Editing a nanobody against a Microcystis kinesin light chain

The target, kinesin light chain from Microcystis (possibly a single domain of it): MYKRSLSLIEQLLQENHPDVATSLNNLAELYKYQGRYAEAEPLYVRAIAIYQERLGENHPHTQTVRQNFMILLSRLSDKEL

The starting nanobody, numbered sequentially rather than by an antibody scheme: QVQLQESGGGLVQAGGSLRLSCAASGRTGGTVFMGWFRQAPGKEREFVATILWLSGITYYTDSVKGRFTISRDNAKNTVYLQMNSLKPDDTAVYYCAALGPYNVNYNAPSSYDYWGQGTQVTVSS

Predicted complex (target, then binder):
Amino acid sequence: MYKRSLSLIEQLLQENHPDVATSLNNLAELYKYQGRYAEAEPLYVRAIAIYQERLGENHPHTQTVRQNFMILLSRLSDKEL
Amino acid sequence: QVQLQESGGGLVQAGGSLRLSCAASGRTGGTVFMGWFRQAPGKEREFVATILWLSGITYYTDSVKGRFTISRDNAKNTVYLQMNSLKPDDTAVYYCAALGPYNVNYNAPSSYDYWGQGTQVTVSS
């Protein structure tokens, strides 16, 4: 685990560059693998927002982050409600 | 399909408080944001407040910061809007809305997939 990554995450959440969205998606994927869904949620949301704005809704990066987030949500529909 | 049912609206004097509730039912597992919009007569529906369902992170429009608090009860699939220090300008129909994962623009009404019927809030001077 990268201690610099936590400080960098705080900075990245303030930035609006496509490389930031890539880092947020990668960290969100790690939290999802660990079952830390509440921590992954805002990172996916921010990554999607950045990719949508900068690359567009149909860009492969935007679609990939959406798919990754939807996998997390599908695990919740099996357990919640 | 998600069904949303608002309650708690009414008439109140300026400076007063109201608490709105929105109960969600149906297939809610895909909900990312759940929140509140309002529409005054002759105006477009505008963002008030929303909450990220899993994390509990909240967002507010500037005009309600410090006066309104959104919260959720996971066990009841319910969101609340506590409205304090109400002003006549807060008079509107308040709508509960739920947003899925495709469009994360939480402050745009067009992003939200599901809507309640609305509850009237009237603030008299």

Every structure and outcome here comes from a computer prediction of the interface, with nothing measured in a lab.

The first mutant combines F33T and L52Y. The binder's F33, in CDR1, rests on target V45, and its L52, in CDR2, lies against target E41 and P42. Scored against the starting design, its predicted binding is far worse. No reliable pose emerges. Threonine may be too small to cover V45, or tyrosine too bulky for its spot, and the pair can't be separated.

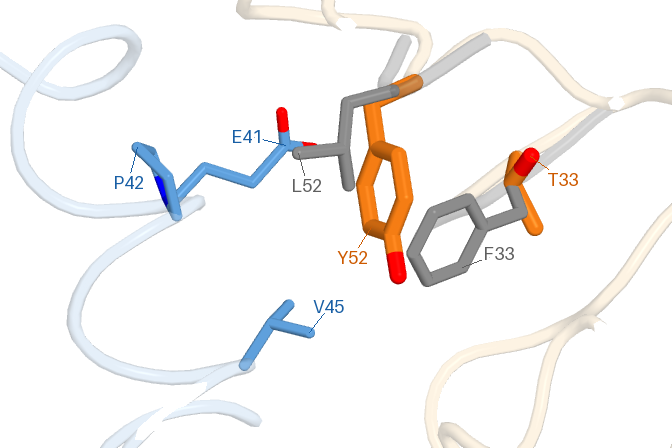
L52Y and F33T near target E41, P42 and V45, with old side chains gray, new ones orange and target residues blue. Throughout, dashed lines are the polar contacts of just the one model drawn; the description keeps to bonds found in a majority of the models.

Next come I57M in CDR2, plus Y102H and V104I in CDR3. I57 touches target P42, Y102 leans on target R66 and makes a backbone hydrogen bond with it, and V104 sits on target V45, I48 and A49. The predicted verdict is unfavorable. M57 still reaches P42, but H102 keeps only the hydrogen bond, I104 loses I48, and the binder's P101 loses target F69. These conservative swaps seem to loosen the CDR3 fit.

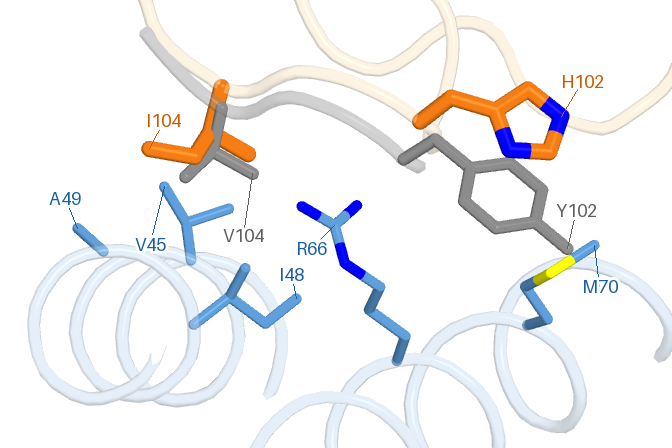
V104I and Y102H with target V45, I48, A49, R66 and M70.

Another mutant pairs V104I with P101N, replacing a CDR3 proline that lies against target F69, M70 and L73. With these edits introduced, predicted affinity falls. I104 keeps all of valine's partners this time, while N101 only grazes L73. That points to the proline, whose rigid, nonpolar ring probably suits this hydrophobic patch better than an amide does.

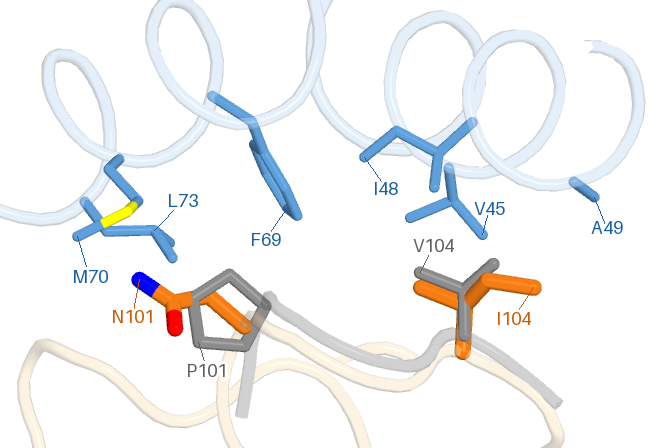
V104I and P101N with target V45, I48, A49, F69, M70 and L73.

Now take S55W with Y102L. The binder's S55, in CDR2, hydrogen bonds to target E41 through both backbone and side chain, and Y102 is the residue on target R66. Following these edits, the binder is expected to bind much more weakly. The model cannot place it with confidence. Tryptophan may not fit so close to E41, though losing the tyrosine ring could matter too.

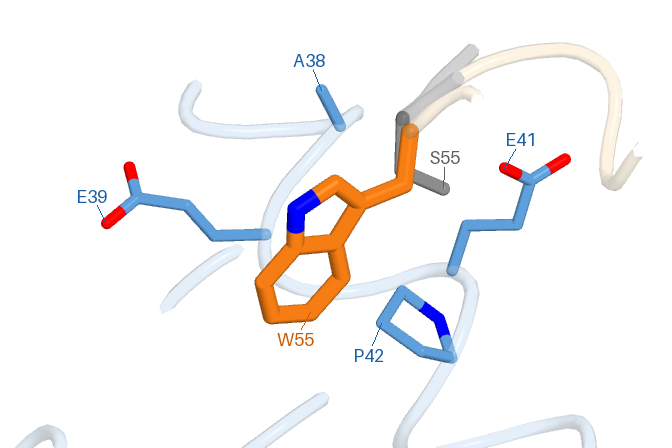
S55W with target A38, E39, E41 and P42.

L52H, V104D and N105E replace the leucine on target E41 and P42, the valine on target V45, I48 and A49, and a CDR3 asparagine that just brushes target Q52. With these in place, predicted binding drops sharply. There is no trustworthy pose to inspect. One plausible problem is aspartate on a hydrophobic patch, since burying a charge without a partner is costly.

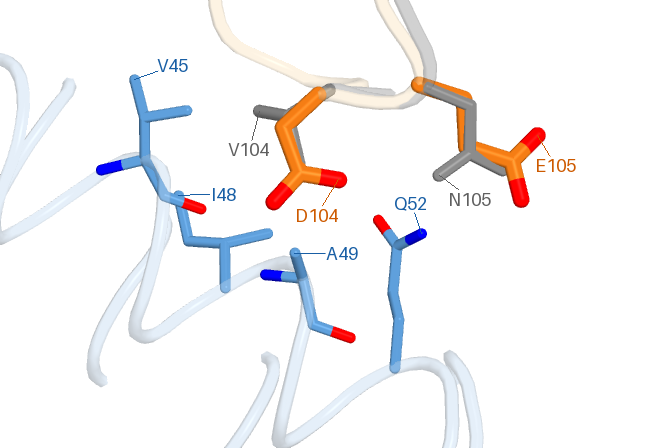
V104D and N105E, laid onto the earlier design's pose, with target V45, I48, A49 and Q52.

S55L and P101W change the serine bonded to target E41 and the proline on target F69, M70 and L73. Scored against the running best, this mutant's computed binding is far worse. Its placement is uncertain. Both edits add bulk where a small residue already meets the target, so crowding is a reasonable guess.

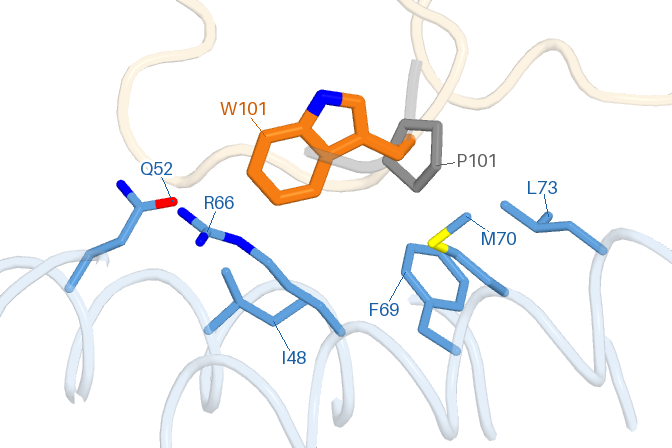
P101W, laid onto the earlier design's pose, with target R66, F69, M70 and L73.

Then come L52H, S55T and Y102V, at the binder positions facing target E41 and P42 (52), E41 (55) and R66 (102). The predicted verdict is strongly unfavorable. Again the model settles on no dependable arrangement, so contacts can't explain the result. Threonine keeps serine's hydroxyl, but it and valine both branch close to the backbone, which may be awkward here.

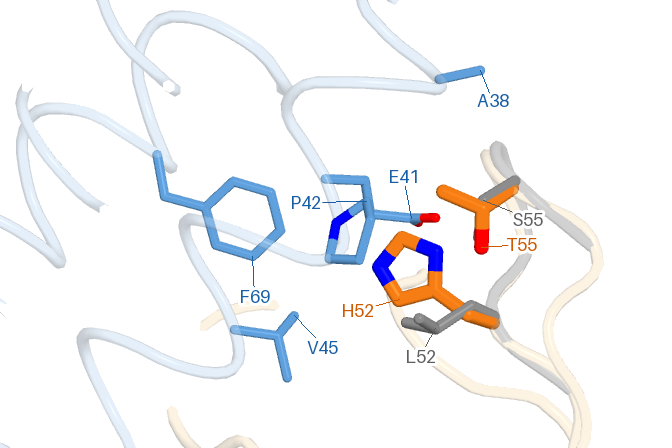
L52H and S55T, laid onto the earlier design's pose, with target A38, E41, P42 and V45.

The next mutant carries G29R in CDR1 and W53K in CDR2. The glycine only skims target L73 and S77, and the tryptophan only skims target E41. With these edits introduced, predicted affinity rises, and this becomes the running best. R29 lies along target L76 and D78, making a salt bridge and a backbone hydrogen bond with D78. K53 gains a backbone hydrogen bond to E41 and touches target L81. The binder's T28 now also bonds to D78, and its V32 reaches L73. Positive charge probably suits the target's acidic tail, though neither edit is tested alone.

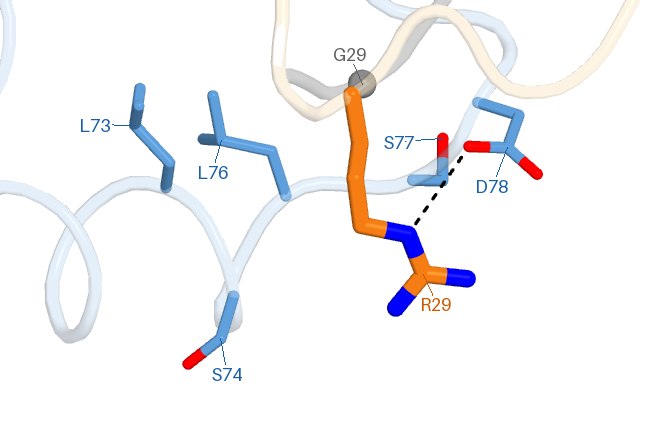
G29R with target L73, S74, L76, S77 and D78.

On that background come R27Y and L54Y. R27, in CDR1, has marginal contact with target D78. L54, in CDR2, nestles among target Y37, A38, E41 and L76, with a backbone hydrogen bond to E41. Following these edits, the binder is predicted to bind much more weakly. Y27 makes no lasting contact, and Y54 keeps E41 and L76 but loses Y37 and A38. The binder's T28 lets go of D78, and its R29 trades L76 for S77. The ring may seat poorly at 54, and removing a positive charge near D78 may add to the damage.

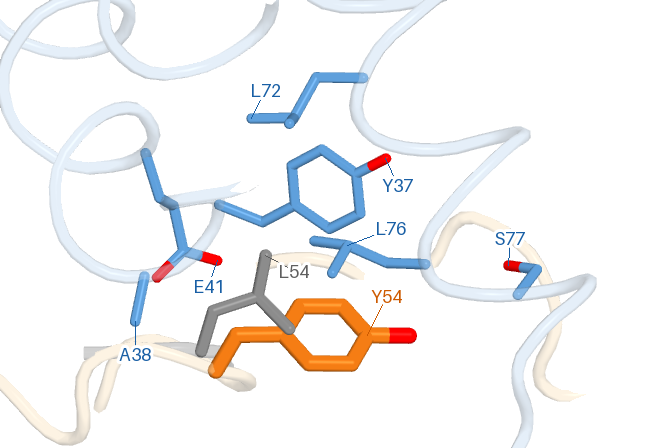
L54Y with target Y37, A38, E41, L72, L76 and S77.

R27Y returns with L52I and L54P, so the arginine near target D78 changes along with both leucines flanking target E41. With these in place, modelled binding falls steeply. No convincing pose is found. Proline lacks a backbone NH and restricts the loop's shape, so it could disrupt the bond to E41, but the other edits may share the blame.

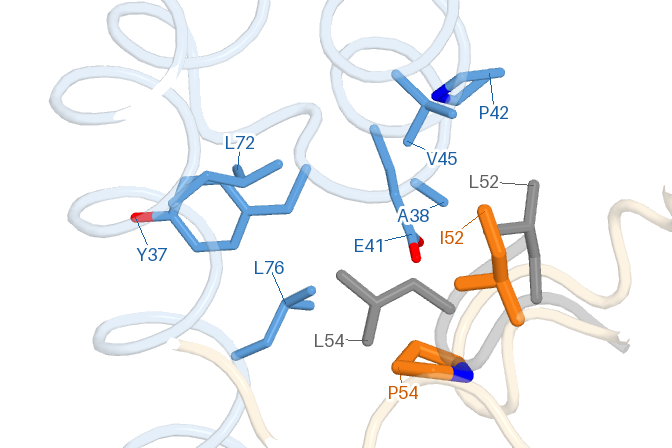
L54P and L52I with target Y37, A38, E41, P42, V45 and L76.

Another mutant joins R27Y to L54W, again replacing the arginine by target D78 and the leucine among target Y37, A38, E41 and L76. Scored against the running best, its predicted binding is far worse. The pose shifts, and Y27 has no stable partner. W54 touches E41 and L76 but loses Y37, A38 and the backbone bond. The binder's K53 gains a salt bridge to target E80, while its T28 loses D78 and its R29 loses L76. Leucine seems the better shape, although every edit at 54 comes with R27Y.

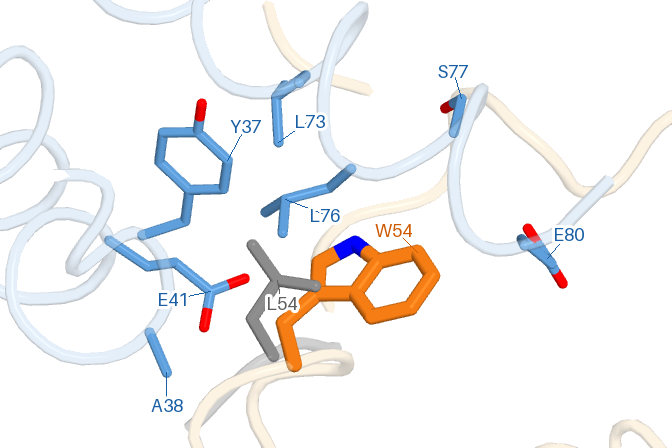
L54W with target Y37, A38, E41, L76 and E80.

R27K, R29W and F33W all fall in CDR1. R27 grazes target D78, R29 forms the salt bridge with it, and F33 covers target V45. The predicted verdict is unfavorable. K27 holds no steady contact, and W33 stays on V45. W29 spreads over target M70, L73, S74 and S77, but the D78 bonds from both position 29 and T28 disappear. The added hydrophobic contact apparently can't replace that polar network.

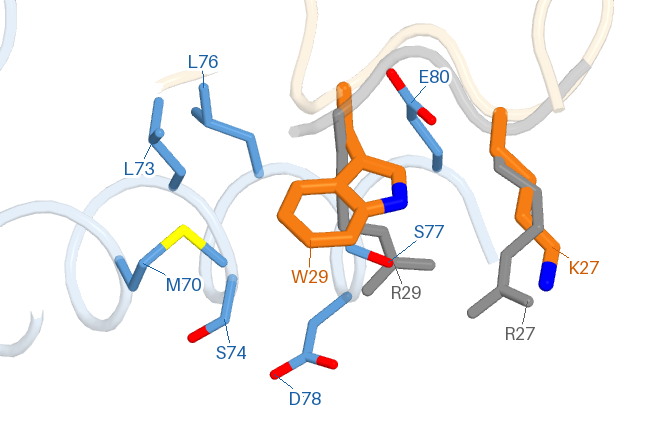
R29W and R27K with target M70, L73, S74, S77 and D78.

L52N and V104S put polar side chains in place of the leucine on target E41 and P42 and the valine on target V45, I48 and A49. With these edits introduced, computed affinity falls. The binder adopts a different pose. N52 touches and hydrogen bonds to E41 but leaves P42, while S104 moves to target F69 and bonds to the backbone of target R66. The lost nonpolar contacts probably helped hold the original orientation.

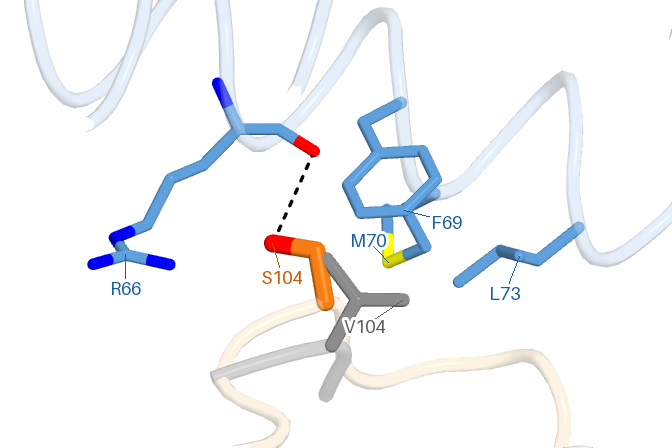
V104S, with the old binder laid onto the new pose, near target R66, F69, M70 and L73.

Next are G26N, R27H and L52W. The two CDR1 residues lightly touch target D78, and L52 sits on target E41 and P42. Following these edits, the binder is expected to bind far more weakly. N26 has no persistent contact, and H27 merely skims target D78 and L81. W52 keeps leucine's partners and adds target V45, yet the binder's T28 loses its bonds to D78 and its R29 loses the backbone one. Either the CDR1 edits or the larger ring could be unsettling that anchor.

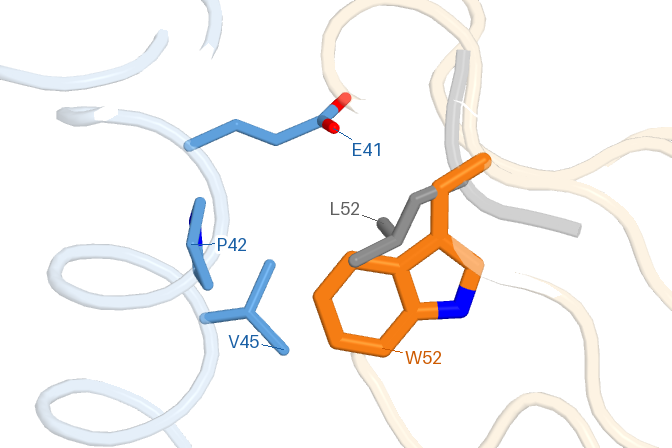
L52W with target E41, P42 and V45.

S55A comes paired with N105T. In the running best, S55 hydrogen bonds to target E41 and touches target P42, while N105 hardly reaches target Q52. With these in place, predicted binding rises, and both edits are carried forward. A55 keeps the backbone bond and the P42 contact, T105 still only brushes Q52, and the binder's V32 loses target L73. The contacts don't explain the gain. They do suggest that the hydroxyl at 55 is dispensable and small size matters more.

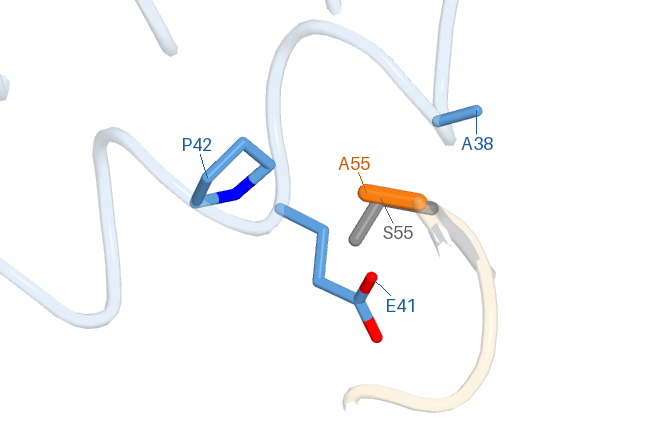
S55A with target A38, E41 and P42.

Now consider R29P with L52F. At this stage R29 lies along target S74, L76 and D78, bonding to the S74 backbone as well as to D78, and L52 still rests on target E41 and P42. Scored against the running best, the mutant's predicted binding is far worse. P29 touches only target S77, while F52 adds target V45. The binder's T28 loses a backbone bond to D78, its V104 loses one to target Q52, and its Y102 trades target M70 for R66. Proline offers neither a charge nor a backbone NH, which likely undoes the hold on D78.

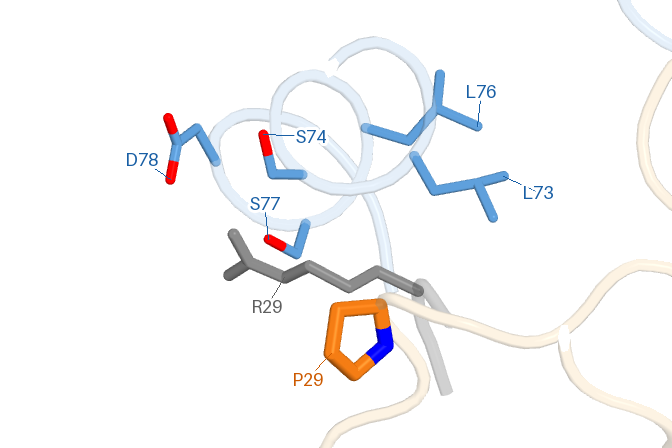
R29P with target L73, S74, L76, S77 and D78.

The next mutant has G30M in CDR1, with G100L and P109A in CDR3. G30 makes only faint contact with target L73, and the other two have no consistent target contact. The predicted verdict is favorable, making this the running best. M30 settles onto target M70 and L73, where a flexible, nonpolar side chain plausibly covers hydrophobic surface that glycine left open. L100 and A109 remain off the interface, but they could affect loop shape, so methionine can't take sole credit.

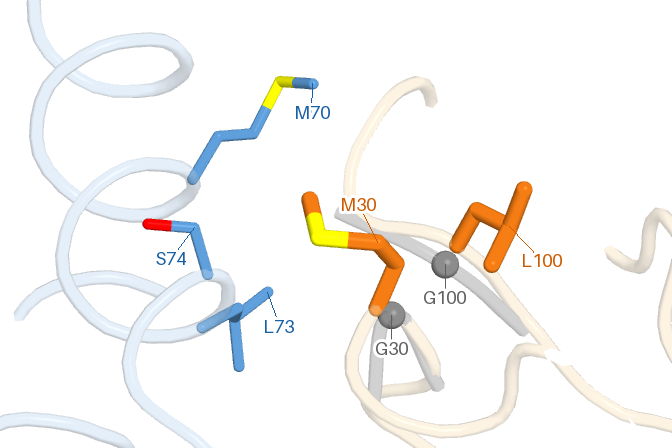
G30M and G100L with target M70, L73 and S74.

R29Y and L52W replace the arginine that bonds to target D78 and the backbones of target S74 and L76, and the leucine on target E41 and P42. With these edits introduced, predicted affinity falls a long way. Y29 lies against target L73, S74, L76 and S77 with none of arginine's bonds, and W52 again reaches target V45. The binder's T28 swaps its D78 bonds for one to target E80, and its M30 loses L73. As before, the aromatic contacts seem a poor trade for the D78 network.

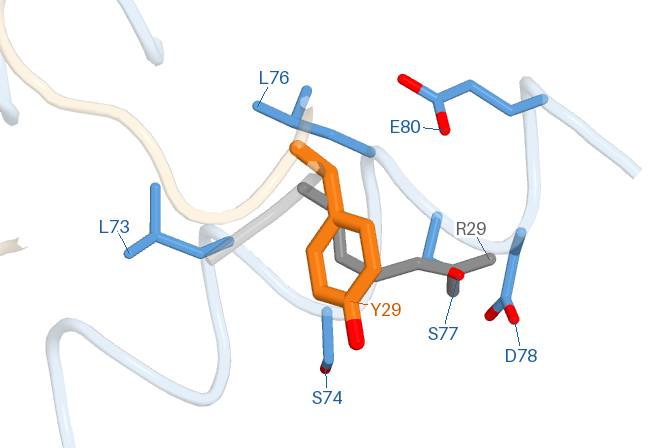
R29Y with target L73, S74, L76, S77, D78 and E80.

The best design overall carries G29R, G30M, W53K, S55A, G100L, N105T and P109A. It is predicted to bind far better than the start, with a confidently modelled interface. Its sequence is: QVQLQESGGGLVQAGGSLRLSCAASGRTRMTVFMGWFRQAPGKEREFVATILKLAGITYYTDSVKGRFTISRDNAKNTVYLQMNSLKPDDTAVYYCAALLPYNVTYNAASSYDYWGQGTQVTVSS

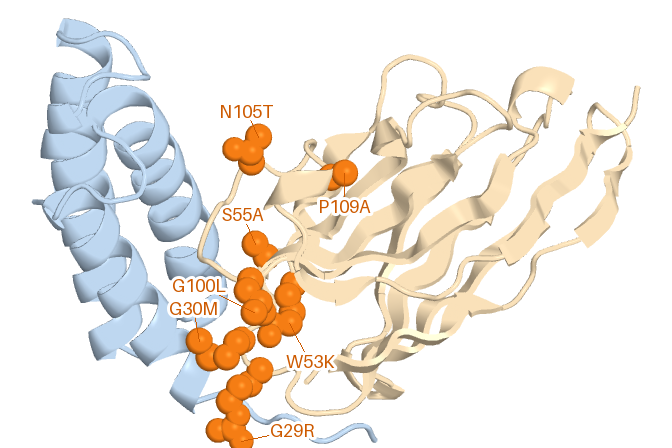
The final complex, with the target pale blue, the binder pale orange and side chains that differ from the start as orange spheres.

For this target, the predictions favor a polar anchor on its acidic tail and closely fitted nonpolar residues on its helices. In CDR1, that means arginine at 29, working with T28 to hold target D78. Beside them, M30 covers target M70 and L73, V32 covers target F69, and F33 covers target V45.

In CDR2, they favor leucines at 52 and 54 and a small residue at 55, around target Y37, A38, E41 and P42, with I57 also on P42. Backbone hydrogen bonds from 54 and 55 hold E41. In CDR3, they favor compact hydrophobic residues: P101 on target F69, M70 and L73, and V104 on target V45, I48 and A49. The binder's Y102 makes a backbone bond to target R66, and in the final model its N103, V104 and T105 all hydrogen bond to target Q52.

The predictions disfavor aromatics or proline at 29 and 54, extra bulk at 55 or 101, polar residues at 101 or 104, and every tested replacement of R27, F33, L52 or Y102. Since all these edits come in combinations, the single-position preferences remain inferences. Extra contact elsewhere never rescues a mutant that loses the binder's hydrogen bonds to target D78.